Target, the bacterial ribosome assembly RNA-binding protein YhbY: MDLTGKQRRVLRARAQRLKPLVIVGEAGVGDGVLEEIRRCLAHHQLIKVRVNAADRAQREALIERIRTATDAELIARVGHVATLFRANPKRPPIPLG

Starting antibody Fv: VH: QVQLKQSGPGLVQPSQSLSITCTVSGFSLTGYLIHWVRQSPGKGLEWLGLIYNDEFINYSPAFISRLSISEDNSKSQVFFKMNSLQADDTAIYFCAREDYWSGIDGMDYWGQGTSVTVSS VL: DIVMTQSQKFMSTTVGDRVSITCKASQNIIFFLAWYQQKPGQSPKLLIYSASNRFTGVPDRFTGSGSGTDFTLTISNMQSEDLADYFCQQDGDGDIITFGGGTKLEIK

Backbone model:
């Protein structure tokens, strides 16, 4: 999925007030947590995940594993929170204006 | 202040069509879902369908054959039309908003309702 | 369609009590469940979304809990203005929304 710069800006703006739906602990990501993230993406398309890790390197590795395993776009990361997007044609399209 | 105001008939004869206009204020229709829900003593709350930006419309399978939802964003209005009304379509009909892209999974503001009676 | 069952149609309560209203889904809906309050002659009002998140302005005595198929709305320190009908609503499959049959709270 290749998002335009305008689409990314809209998604970042919409994400400002979102609460993290899923919290990933230092134990990492198991199949259960990944499936929960996939279900949240299918339903909301745009979600925040809080990633608690021992250090920055581990957090970046966990975020990359989540992104790859869920086939999502990484929209932003701020502190411990990653914003993920995956379009679902059965759900409302991005509100471009 | 977010408001949804409904127009509507009071009495409809069998086999006639029902038309309701939901006029919104305090927010732009762009980016919000508008749901239609009815409530009757016998069936409770029933979801009828939704519209988003006049480009995404989802109808309940039970009503899809006789229901049409559309909108005019320039007038801040959503239009609900249901054909071939029968006595068991007697209900209060609501429009309701969902702020989908903010992650609020629920209908956060509702119209006042349109009471519809289909004479038997 | 996912059937939402509220097994108690009526519940009697007293001001100050703790009341728990249950809602059961016929299929796993994870946490895609909302609770609404409706007073006589009024439209429904959103109380809880995503099973446990209070909507803006909802008093903290309203608590949502549960996931999967079993959900509970709890009202602590029941107030007289809490006398109303309460409905659950699911959006678990993303296509079809269904509601529970409702639970009416009454004063003893």
């Amino acid at each position: 999925m290749d998002l335009t710069g305008k689409q990314r800006r809209v998604l970042r703006a919409r994400a400002q007030r979102l609460k993290p739906l899923v919290i990933v602990g230092e134990a990492g990501v198991g199949d259960g947590v990944l499936e929960e993230i996939r279900r949240c993406l299918a339903h909301h398309q745009l979600i925040k995940v809080r990633v608690n890790a021992a250090d920055r390197a581990q957090r970046e590795a966990l975020i990359e594993r989540i992104r790859t395993a869920t086939d999502a776009e990484l929209i932003a990361r701020v502190g411990h929170v990653a914003t993920l997007f995956r379009a679902n044609p059965k759900r409302p399209p991005i509100p471009l204006g | 202040q977010v408001q949804l105001k409904q127009s509507g008939p009071g009495l409809v004869q069998p086999s006639q069509s029902l038309s309701i206009t939901c006029t919104v204020s305090g927010f732009s229709l762009t980016g919000y879902l508008i749901h239609w829900v009815r409530q009757s003593p016998g069936k409770g709350l029933e979801w009828l369908g939704l519209i988003y930006n006049d480009e995404f419309i989802n109808y309940s399978p039970a009503f899809i054959s006789r229901l049409s939802i559309s909108e005019d964003n320039s007038k801040s209005q959503v239009f609900f039309k249901m054909n071939s009304l029968q006595a068991d379509d007697t209900a209060i009909y609501f429009c309701a908003r969902e702020d989908y892209w903010s992650g609020i999974d629920g209908m956060d503001y509702w119209g006042q309702g349109t009471s519809v009676t289909v004479s038997s | 369609d996912i059937v939402m069952t509220q097994s108690q149609k009526f519940m009697s309560t007293t001001v100050g009590d703790r009341v728990s209203i249950t809602c059961k889904a016929s299929q796993n809906i994870i946490f895609f469940l909302a609770w609404y309050q409706q007073k006589p002659g009024q439209s429904p009002k959103l109380l809880i979304y995503s099973a446990s998140n209070r909507f803006t302005g909802v008093p903290d005595r309203f608590t949502g809990s549960g996931s999967g198929t079993d959900f509970t709305l709890t009202i602590s320190n029941m107030q007289s203005e809490d006398l109303a009908d309460y409905f659950c609503q699911q959006d678990g499959d993303g296509d079809i929304i269904t509601f529970g049959g409702g639970t009416k709270l009454e004063i003893k």

The site on YhbY has two neighboring parts. One is a helix carrying Arg39, Cys40, His43 and His44, followed by Gln45. The other is a proline-rich loop running from Lys90 to Pro95. The light chain mainly faces the helix, and the heavy chain mainly faces the loop.

Antibody residues are labeled heavy or light and numbered sequentially along each chain. Each step makes a swap in the parent, the best design so far, and is compared with it. All structures and binding effects here come from computation rather than measurement.

## Step 1: heavy Tyr52Leu

Heavy Tyr52, in CDR-H2, lies against target Pro92 and Pro93 and hydrogen bonds to the Pro93 backbone. With leucine in its place, predicted affinity falls sharply, and the starting design remains the parent.

The variant has no reliable modelled pose. Aromatic rings pack well against prolines, and leucine offers neither a flat face nor a hydroxyl, so either loss could be responsible.

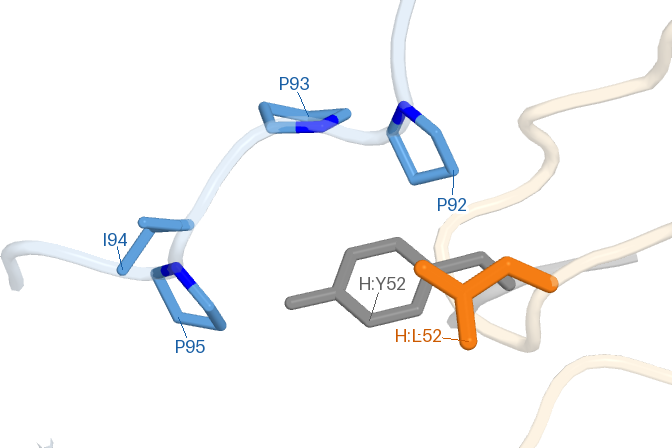
Heavy Tyr52Leu beside target Pro92 to Pro95, with the old side chain gray, the new one orange and the target blue. These views use one predicted model apiece and draw its polar contacts as dashes; the text goes by what most predictions agree on, which may be fewer bonds.

## Step 2: heavy Leu33Phe

Heavy Leu33, in CDR-H1, rests on target Pro92. The swap to phenylalanine is predicted to destabilize the complex severely and is dropped.

No dependable pose emerges. A ring can suit a proline only if there is room for it, and this position may be too cramped.

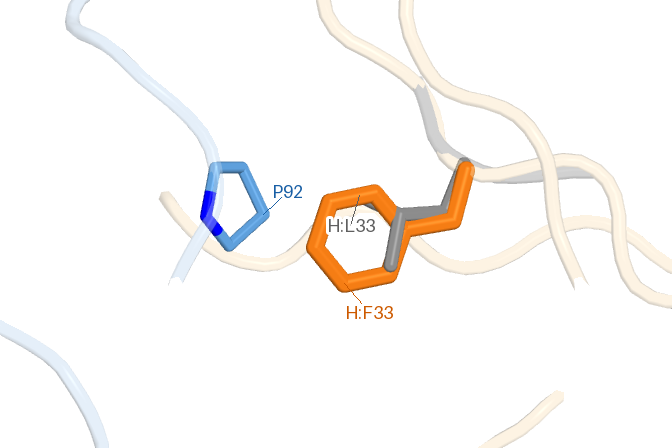
Heavy Leu33Phe near target Pro92, with the variant laid onto the parent's pose.

## Step 3: heavy Leu33Tyr

The same leucine, packed against target Pro92, now becomes tyrosine. Predicted binding is much weaker, so leucine stays.

Again the antibody cannot be placed with confidence. The added hydroxyl brings no rescue, which suggests that the bulk of the ring is the difficulty.

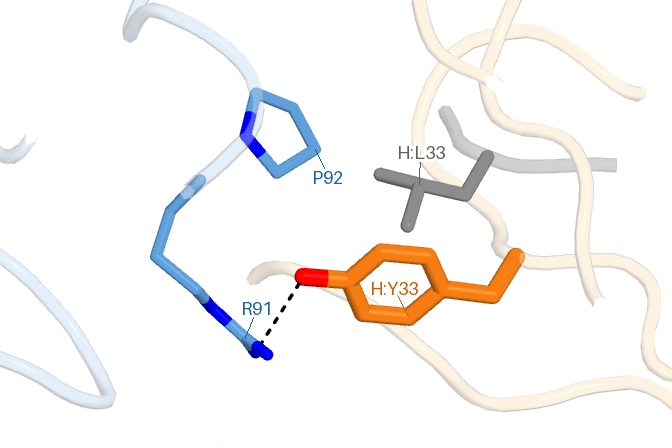
Heavy Leu33Tyr with target Arg91 and Pro92.

## Step 4: light Phe32Ile

Light Phe32, in CDR-L1, covers Cys40, His43 and His44 on the target helix. Isoleucine brings a large fall in predicted affinity and is not kept.

The modelled binding position becomes uncertain. Isoleucine is still hydrophobic, but its shorter, branched shape probably cannot span the cysteine and histidines as a flat ring does.

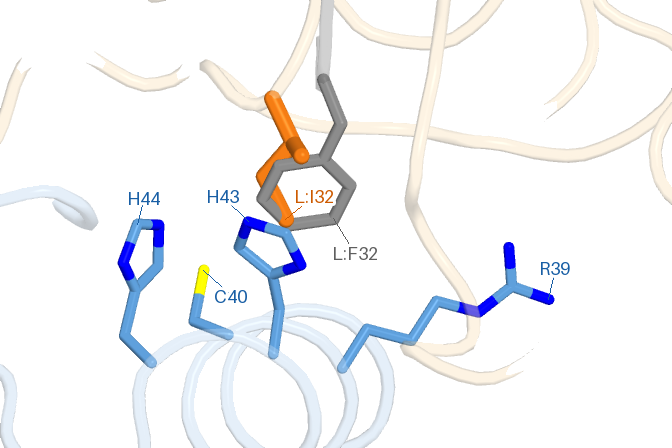
Light Phe32Ile facing target Arg39, Cys40, His43 and His44.

## Step 5: heavy Gly31Glu

Heavy Gly31, in CDR-H1, has no consistent contact with the target. With glutamate here, predicted affinity rises, and the variant becomes the parent.

Heavy Glu31 just grazes target Arg14, while heavy Trp101 loses its packing on target Gln45. So faint a contact explains little by itself, but attraction between the new carboxylate and the arginine is a plausible contribution, since opposite charges need not touch to interact.

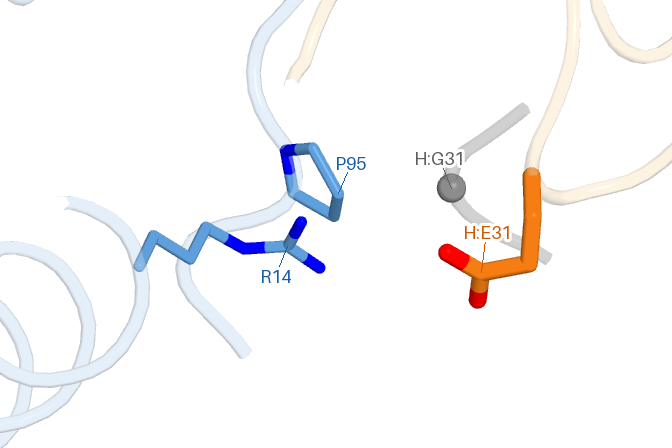
Heavy Gly31Glu near target Arg14 and Pro95.

## Step 6: light Phe32Asn

Asparagine replaces the light-chain ring that lies over target Cys40, His43 and His44. Predicted binding is far weaker, and the parent is unchanged.

There is no trustworthy pose to inspect. An amide could in principle hydrogen bond to histidine, but taken with the isoleucine result, this suggests that the patch needs broad aromatic coverage.

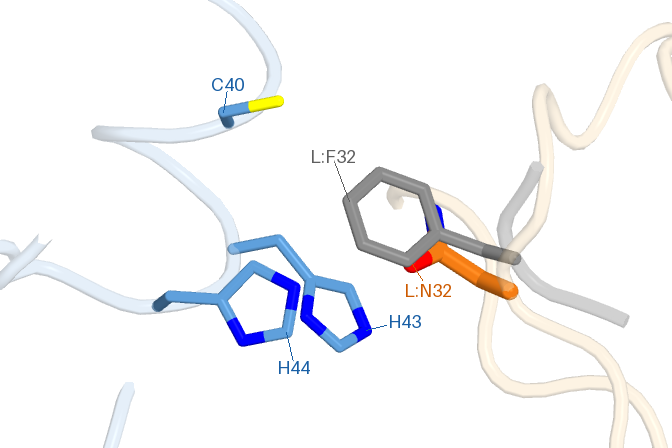
Light Phe32Asn beside target Cys40, His43 and His44.

## Step 7: heavy Tyr100Arg

Heavy Tyr100, in CDR-H3, bridges the two parts of the site. It packs against target His43, His44, Arg91 and Pro92 and hydrogen bonds to Gln45 and the His43 backbone. Arginine is predicted to destabilize the complex greatly and is discarded.

Heavy Arg100 makes only a hydrogen bond to the target Pro92 backbone. Other contacts shift, with heavy Tyr52 and Trp101 both leaving target Pro93. Losing the bridging ring is the likely cause, and a positive charge near target Arg91 may add to the cost.

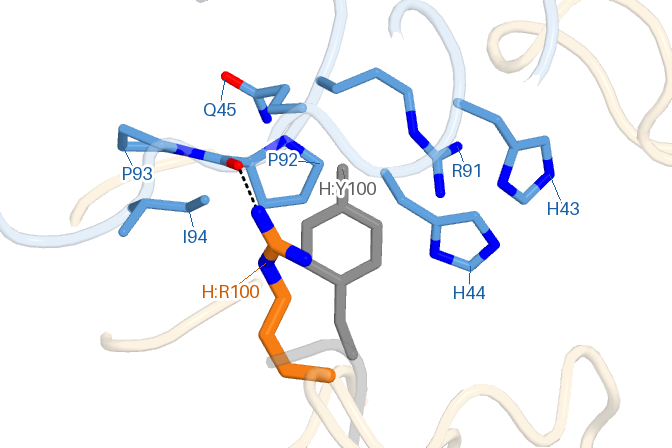
Heavy Tyr100Arg among target His43 to Gln45 and Arg91 to Ile94.

## Step 8: heavy Tyr100Gly

Glycine removes the side chain that links target His43, His44 and Gln45 with Arg91 and Pro92. Predicted affinity falls steeply, so tyrosine is retained.

The complex has no well-defined modelled arrangement. Because glycine adds neither charge nor bulk, the missing tyrosine contacts are the simplest explanation, although a more flexible CDR-H3 could also matter.

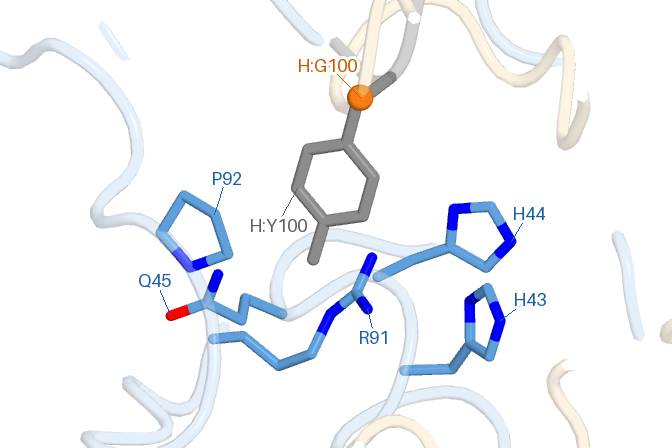
Heavy Tyr100Gly with target His43, His44, Gln45, Arg91 and Pro92.

## Step 9: light Gly94Ile

Light Gly94, in CDR-L3, hydrogen bonds through its backbone to target Arg91. The swap to isoleucine is predicted to stabilize the complex, and it joins heavy Glu31 in the new parent.

Light Ile94 packs against target Lys90 and Arg91 in place of that hydrogen bond, and neighboring light Asp95 gains a salt bridge to Lys90. Lysine and arginine have long hydrocarbon stems beneath their charged tips. Covering those stems, together with the new charge pair, probably accounts for the gain.

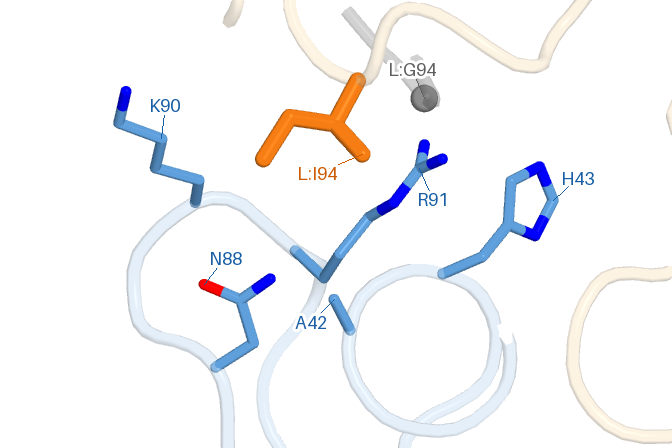
Light Gly94Ile near target Ala42, His43, Asn88, Lys90 and Arg91.

## Step 10: heavy Tyr100Glu

In this parent, heavy Tyr100 keeps its packing and hydrogen bonds to target Gln45 and the backbones of both His43 and His44. With glutamate, predicted binding is much weaker, and the swap is set aside.

Heavy Glu100 forms a salt bridge with target Arg91 and touches Pro92, but loses the histidines and Gln45. A well-matched charge apparently cannot replace a ring that engages both parts of the site.

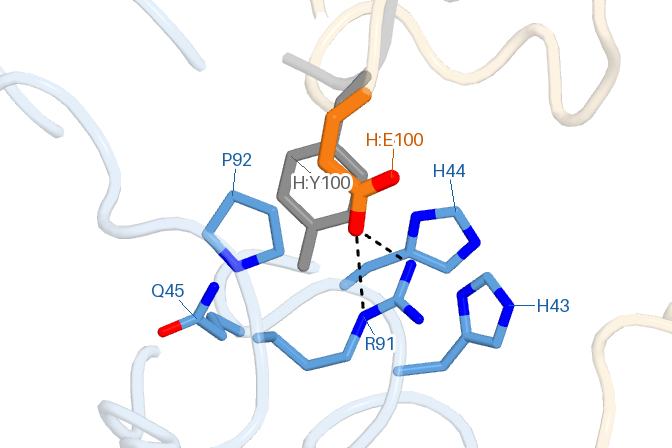
Heavy Tyr100Glu among target His43, His44, Gln45, Arg91 and Pro92.

## Step 11: heavy Glu55Gly

Heavy Glu55, in CDR-H2, only brushes target Pro93. Changing it to glycine makes predicted affinity fall a long way, so glutamate stays.

No convincing pose is found, and the slight contact does not explain so large an effect. Glycine may loosen the loop that presents heavy Tyr52 and Phe56, or the negative charge may matter near this basic stretch of the target.

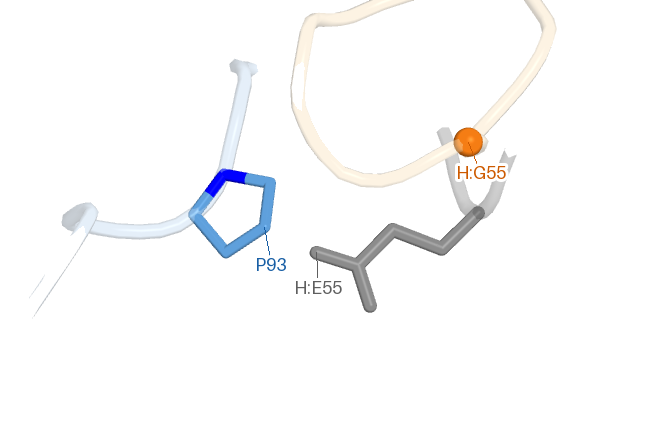
Heavy Glu55Gly near target Pro93, with the variant superimposed on the parent's pose.

## Step 12: heavy Leu33Val

Valine shortens the heavy-chain leucine that sits on target Pro92. Predicted affinity is about the same, and the parent stands.

Heavy Val33 only skims Pro92. Heavy Trp101 regains target Gln45, while heavy Tyr100 stops packing on target His43. Alongside the aromatic swaps, this suggests that heavy position 33 tolerates a smaller side chain much more readily than a larger one.

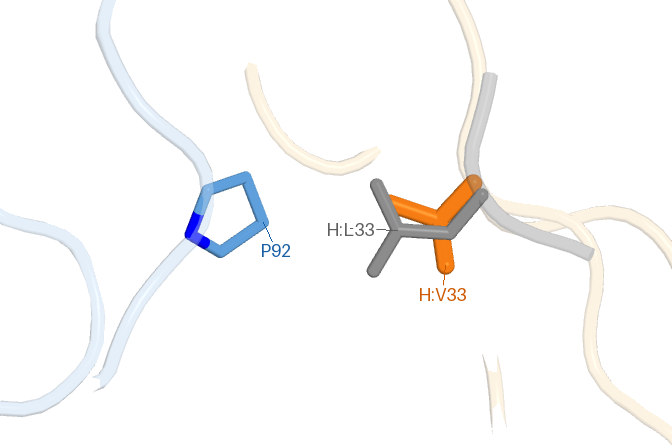
Heavy Leu33Val next to target Pro92.

## Step 13: heavy Asp105Pro

Heavy Asp105, in CDR-H3, hydrogen bonds to target His44. Proline leaves predicted binding essentially unchanged and is not adopted.

Heavy Pro105 packs against His44 instead, and light Phe32 trades its contact with target His44 for one with Arg39. Either the new packing compensates or the hydrogen bond contributes little.

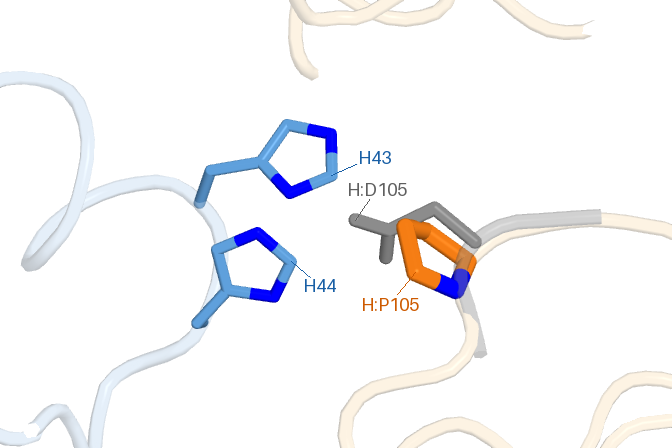
Heavy Asp105Pro beside target His43 and His44.

## Step 14: heavy Trp101Val

Heavy Trp101, in CDR-H3, lies along target Pro92, Pro93, Ile94 and Pro95. Valine is predicted to destabilize the complex markedly, so the parent carries on.

Heavy Val101 touches only target Arg14. Heavy Tyr100 picks up contacts with the target loop and stops packing on His43 and His44. Valine seems too small to cover the prolines, and the disturbance spreads to its neighbor.

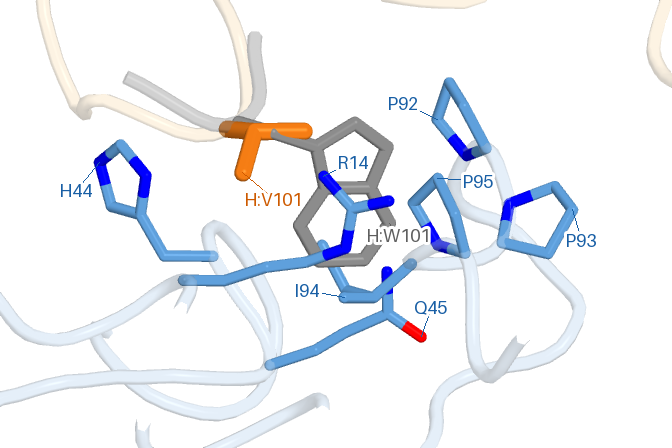
Heavy Trp101Val with target Arg14, His44, Gln45 and Pro92 to Pro95.

## Step 15: heavy Tyr100Leu

Leucine replaces the heavy-chain tyrosine that reaches from target His43, His44 and Gln45 across to Arg91 and Pro92. Predicted binding is far weaker, and tyrosine remains.

Heavy Leu100 retains only the packing on Pro92. Hydrophobicity alone appears insufficient, and the position probably depends on tyrosine's combination of reach, ring and hydroxyl.

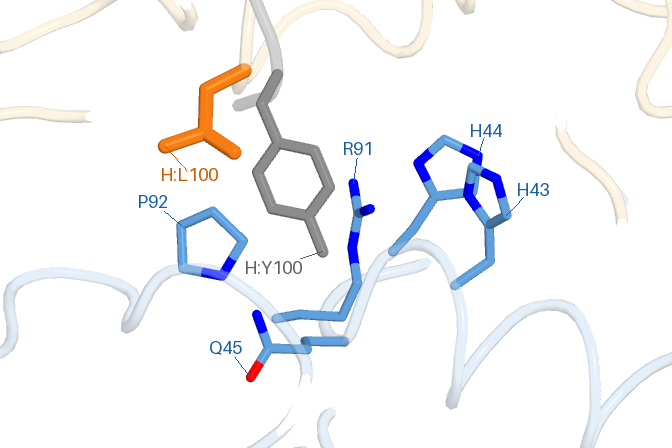
Heavy Tyr100Leu near target His43, His44, Gln45, Arg91 and Pro92.

## Step 16: heavy Asp105Gly

Glycine removes the heavy-chain carboxylate that hydrogen bonds to target His44. Predicted affinity holds roughly level, and the parent keeps its aspartate.

Heavy Gly105 makes no lasting target contact, while heavy Trp101 gains packing on target Gln45, Leu46 and Phe85. With both proline and glycine tolerated, the hydrogen bond looks dispensable, though rearrangements may mask its loss.

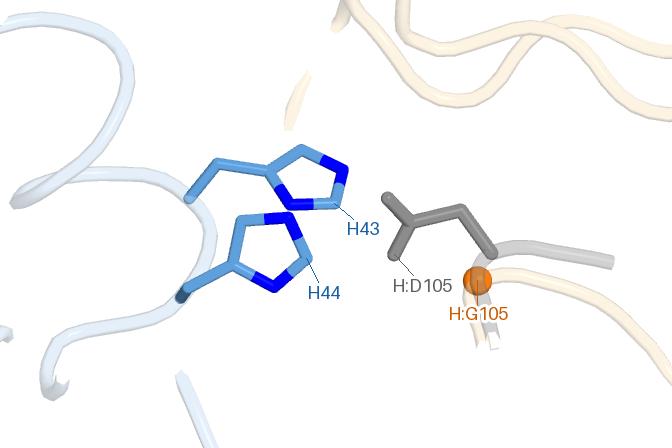
Heavy Asp105Gly with target His43 and His44.

## Step 17: heavy Trp101Phe

Phenylalanine puts a smaller ring in place of the heavy-chain tryptophan along target Pro92 to Pro95. Predicted affinity rises, and this swap is carried forward.

Heavy Phe101 touches the same target residues, so the contacts alone do not explain the gain. Read with the valine result, it suggests that an aromatic face matters here and that the more compact ring fits more comfortably.

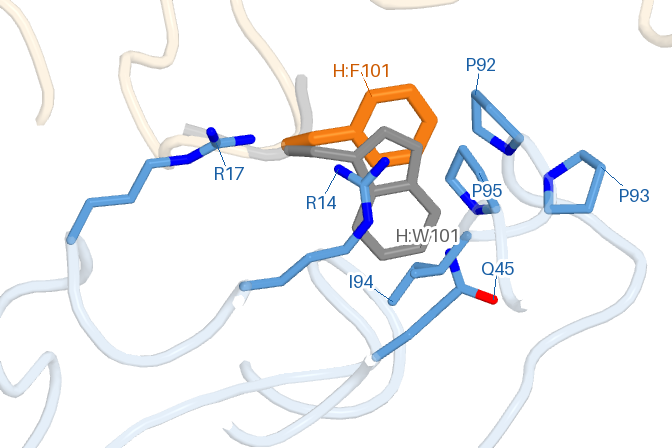
Heavy Trp101Phe with target Arg14, Arg17, Gln45 and Pro92 to Pro95.

## The final design and its target

The best design carries heavy Gly31Glu + light Gly94Ile + heavy Trp101Phe: VH: QVQLKQSGPGLVQPSQSLSITCTVSGFSLTEYLIHWVRQSPGKGLEWLGLIYNDEFINYSPAFISRLSISEDNSKSQVFFKMNSLQADDTAIYFCAREDYFSGIDGMDYWGQGTSVTVSS VL: DIVMTQSQKFMSTTVGDRVSITCKASQNIIFFLAWYQQKPGQSPKLLIYSASNRFTGVPDRFTGSGSGTDFTLTISNMQSEDLADYFCQQDGDIDIITFGGGTKLEIK

Its predicted binding is much stronger than that of the starting design, and its interface is modelled with confidence. Heavy Glu31 now forms a salt bridge with target Arg14.

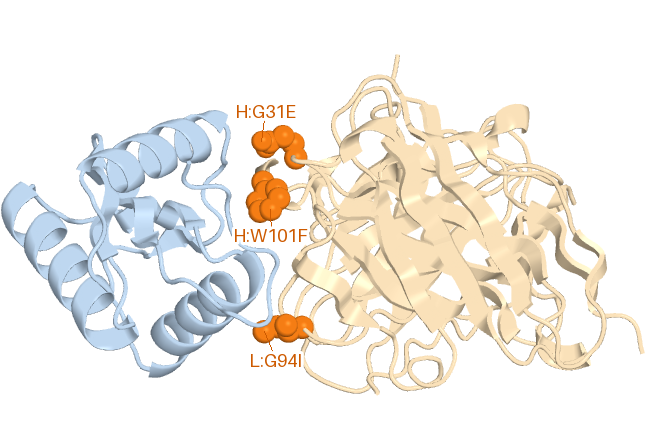
The whole final complex, with the target pale blue, the antibody pale orange and the side chains that differ from the start shown as orange spheres.

The predictions favor an aromatic core. Heavy Tyr100 links the target's histidines to its proline-rich loop, heavy Tyr52 and Phe101 cover the prolines, and light Phe32 covers target Cys40, His43 and His44. Heavy Phe56 also lies along the loop, though it is untested.

Around that core, they favor glutamate at heavy 31 facing target Arg14, isoleucine at light 94 against the stems of target Lys90 and Arg91, and a modest aliphatic side chain at heavy 33. Heavy 105 is permissive. They argue against rings at heavy 33, glycine at heavy 55, and non-aromatic replacements in the core, even one that offers a salt bridge.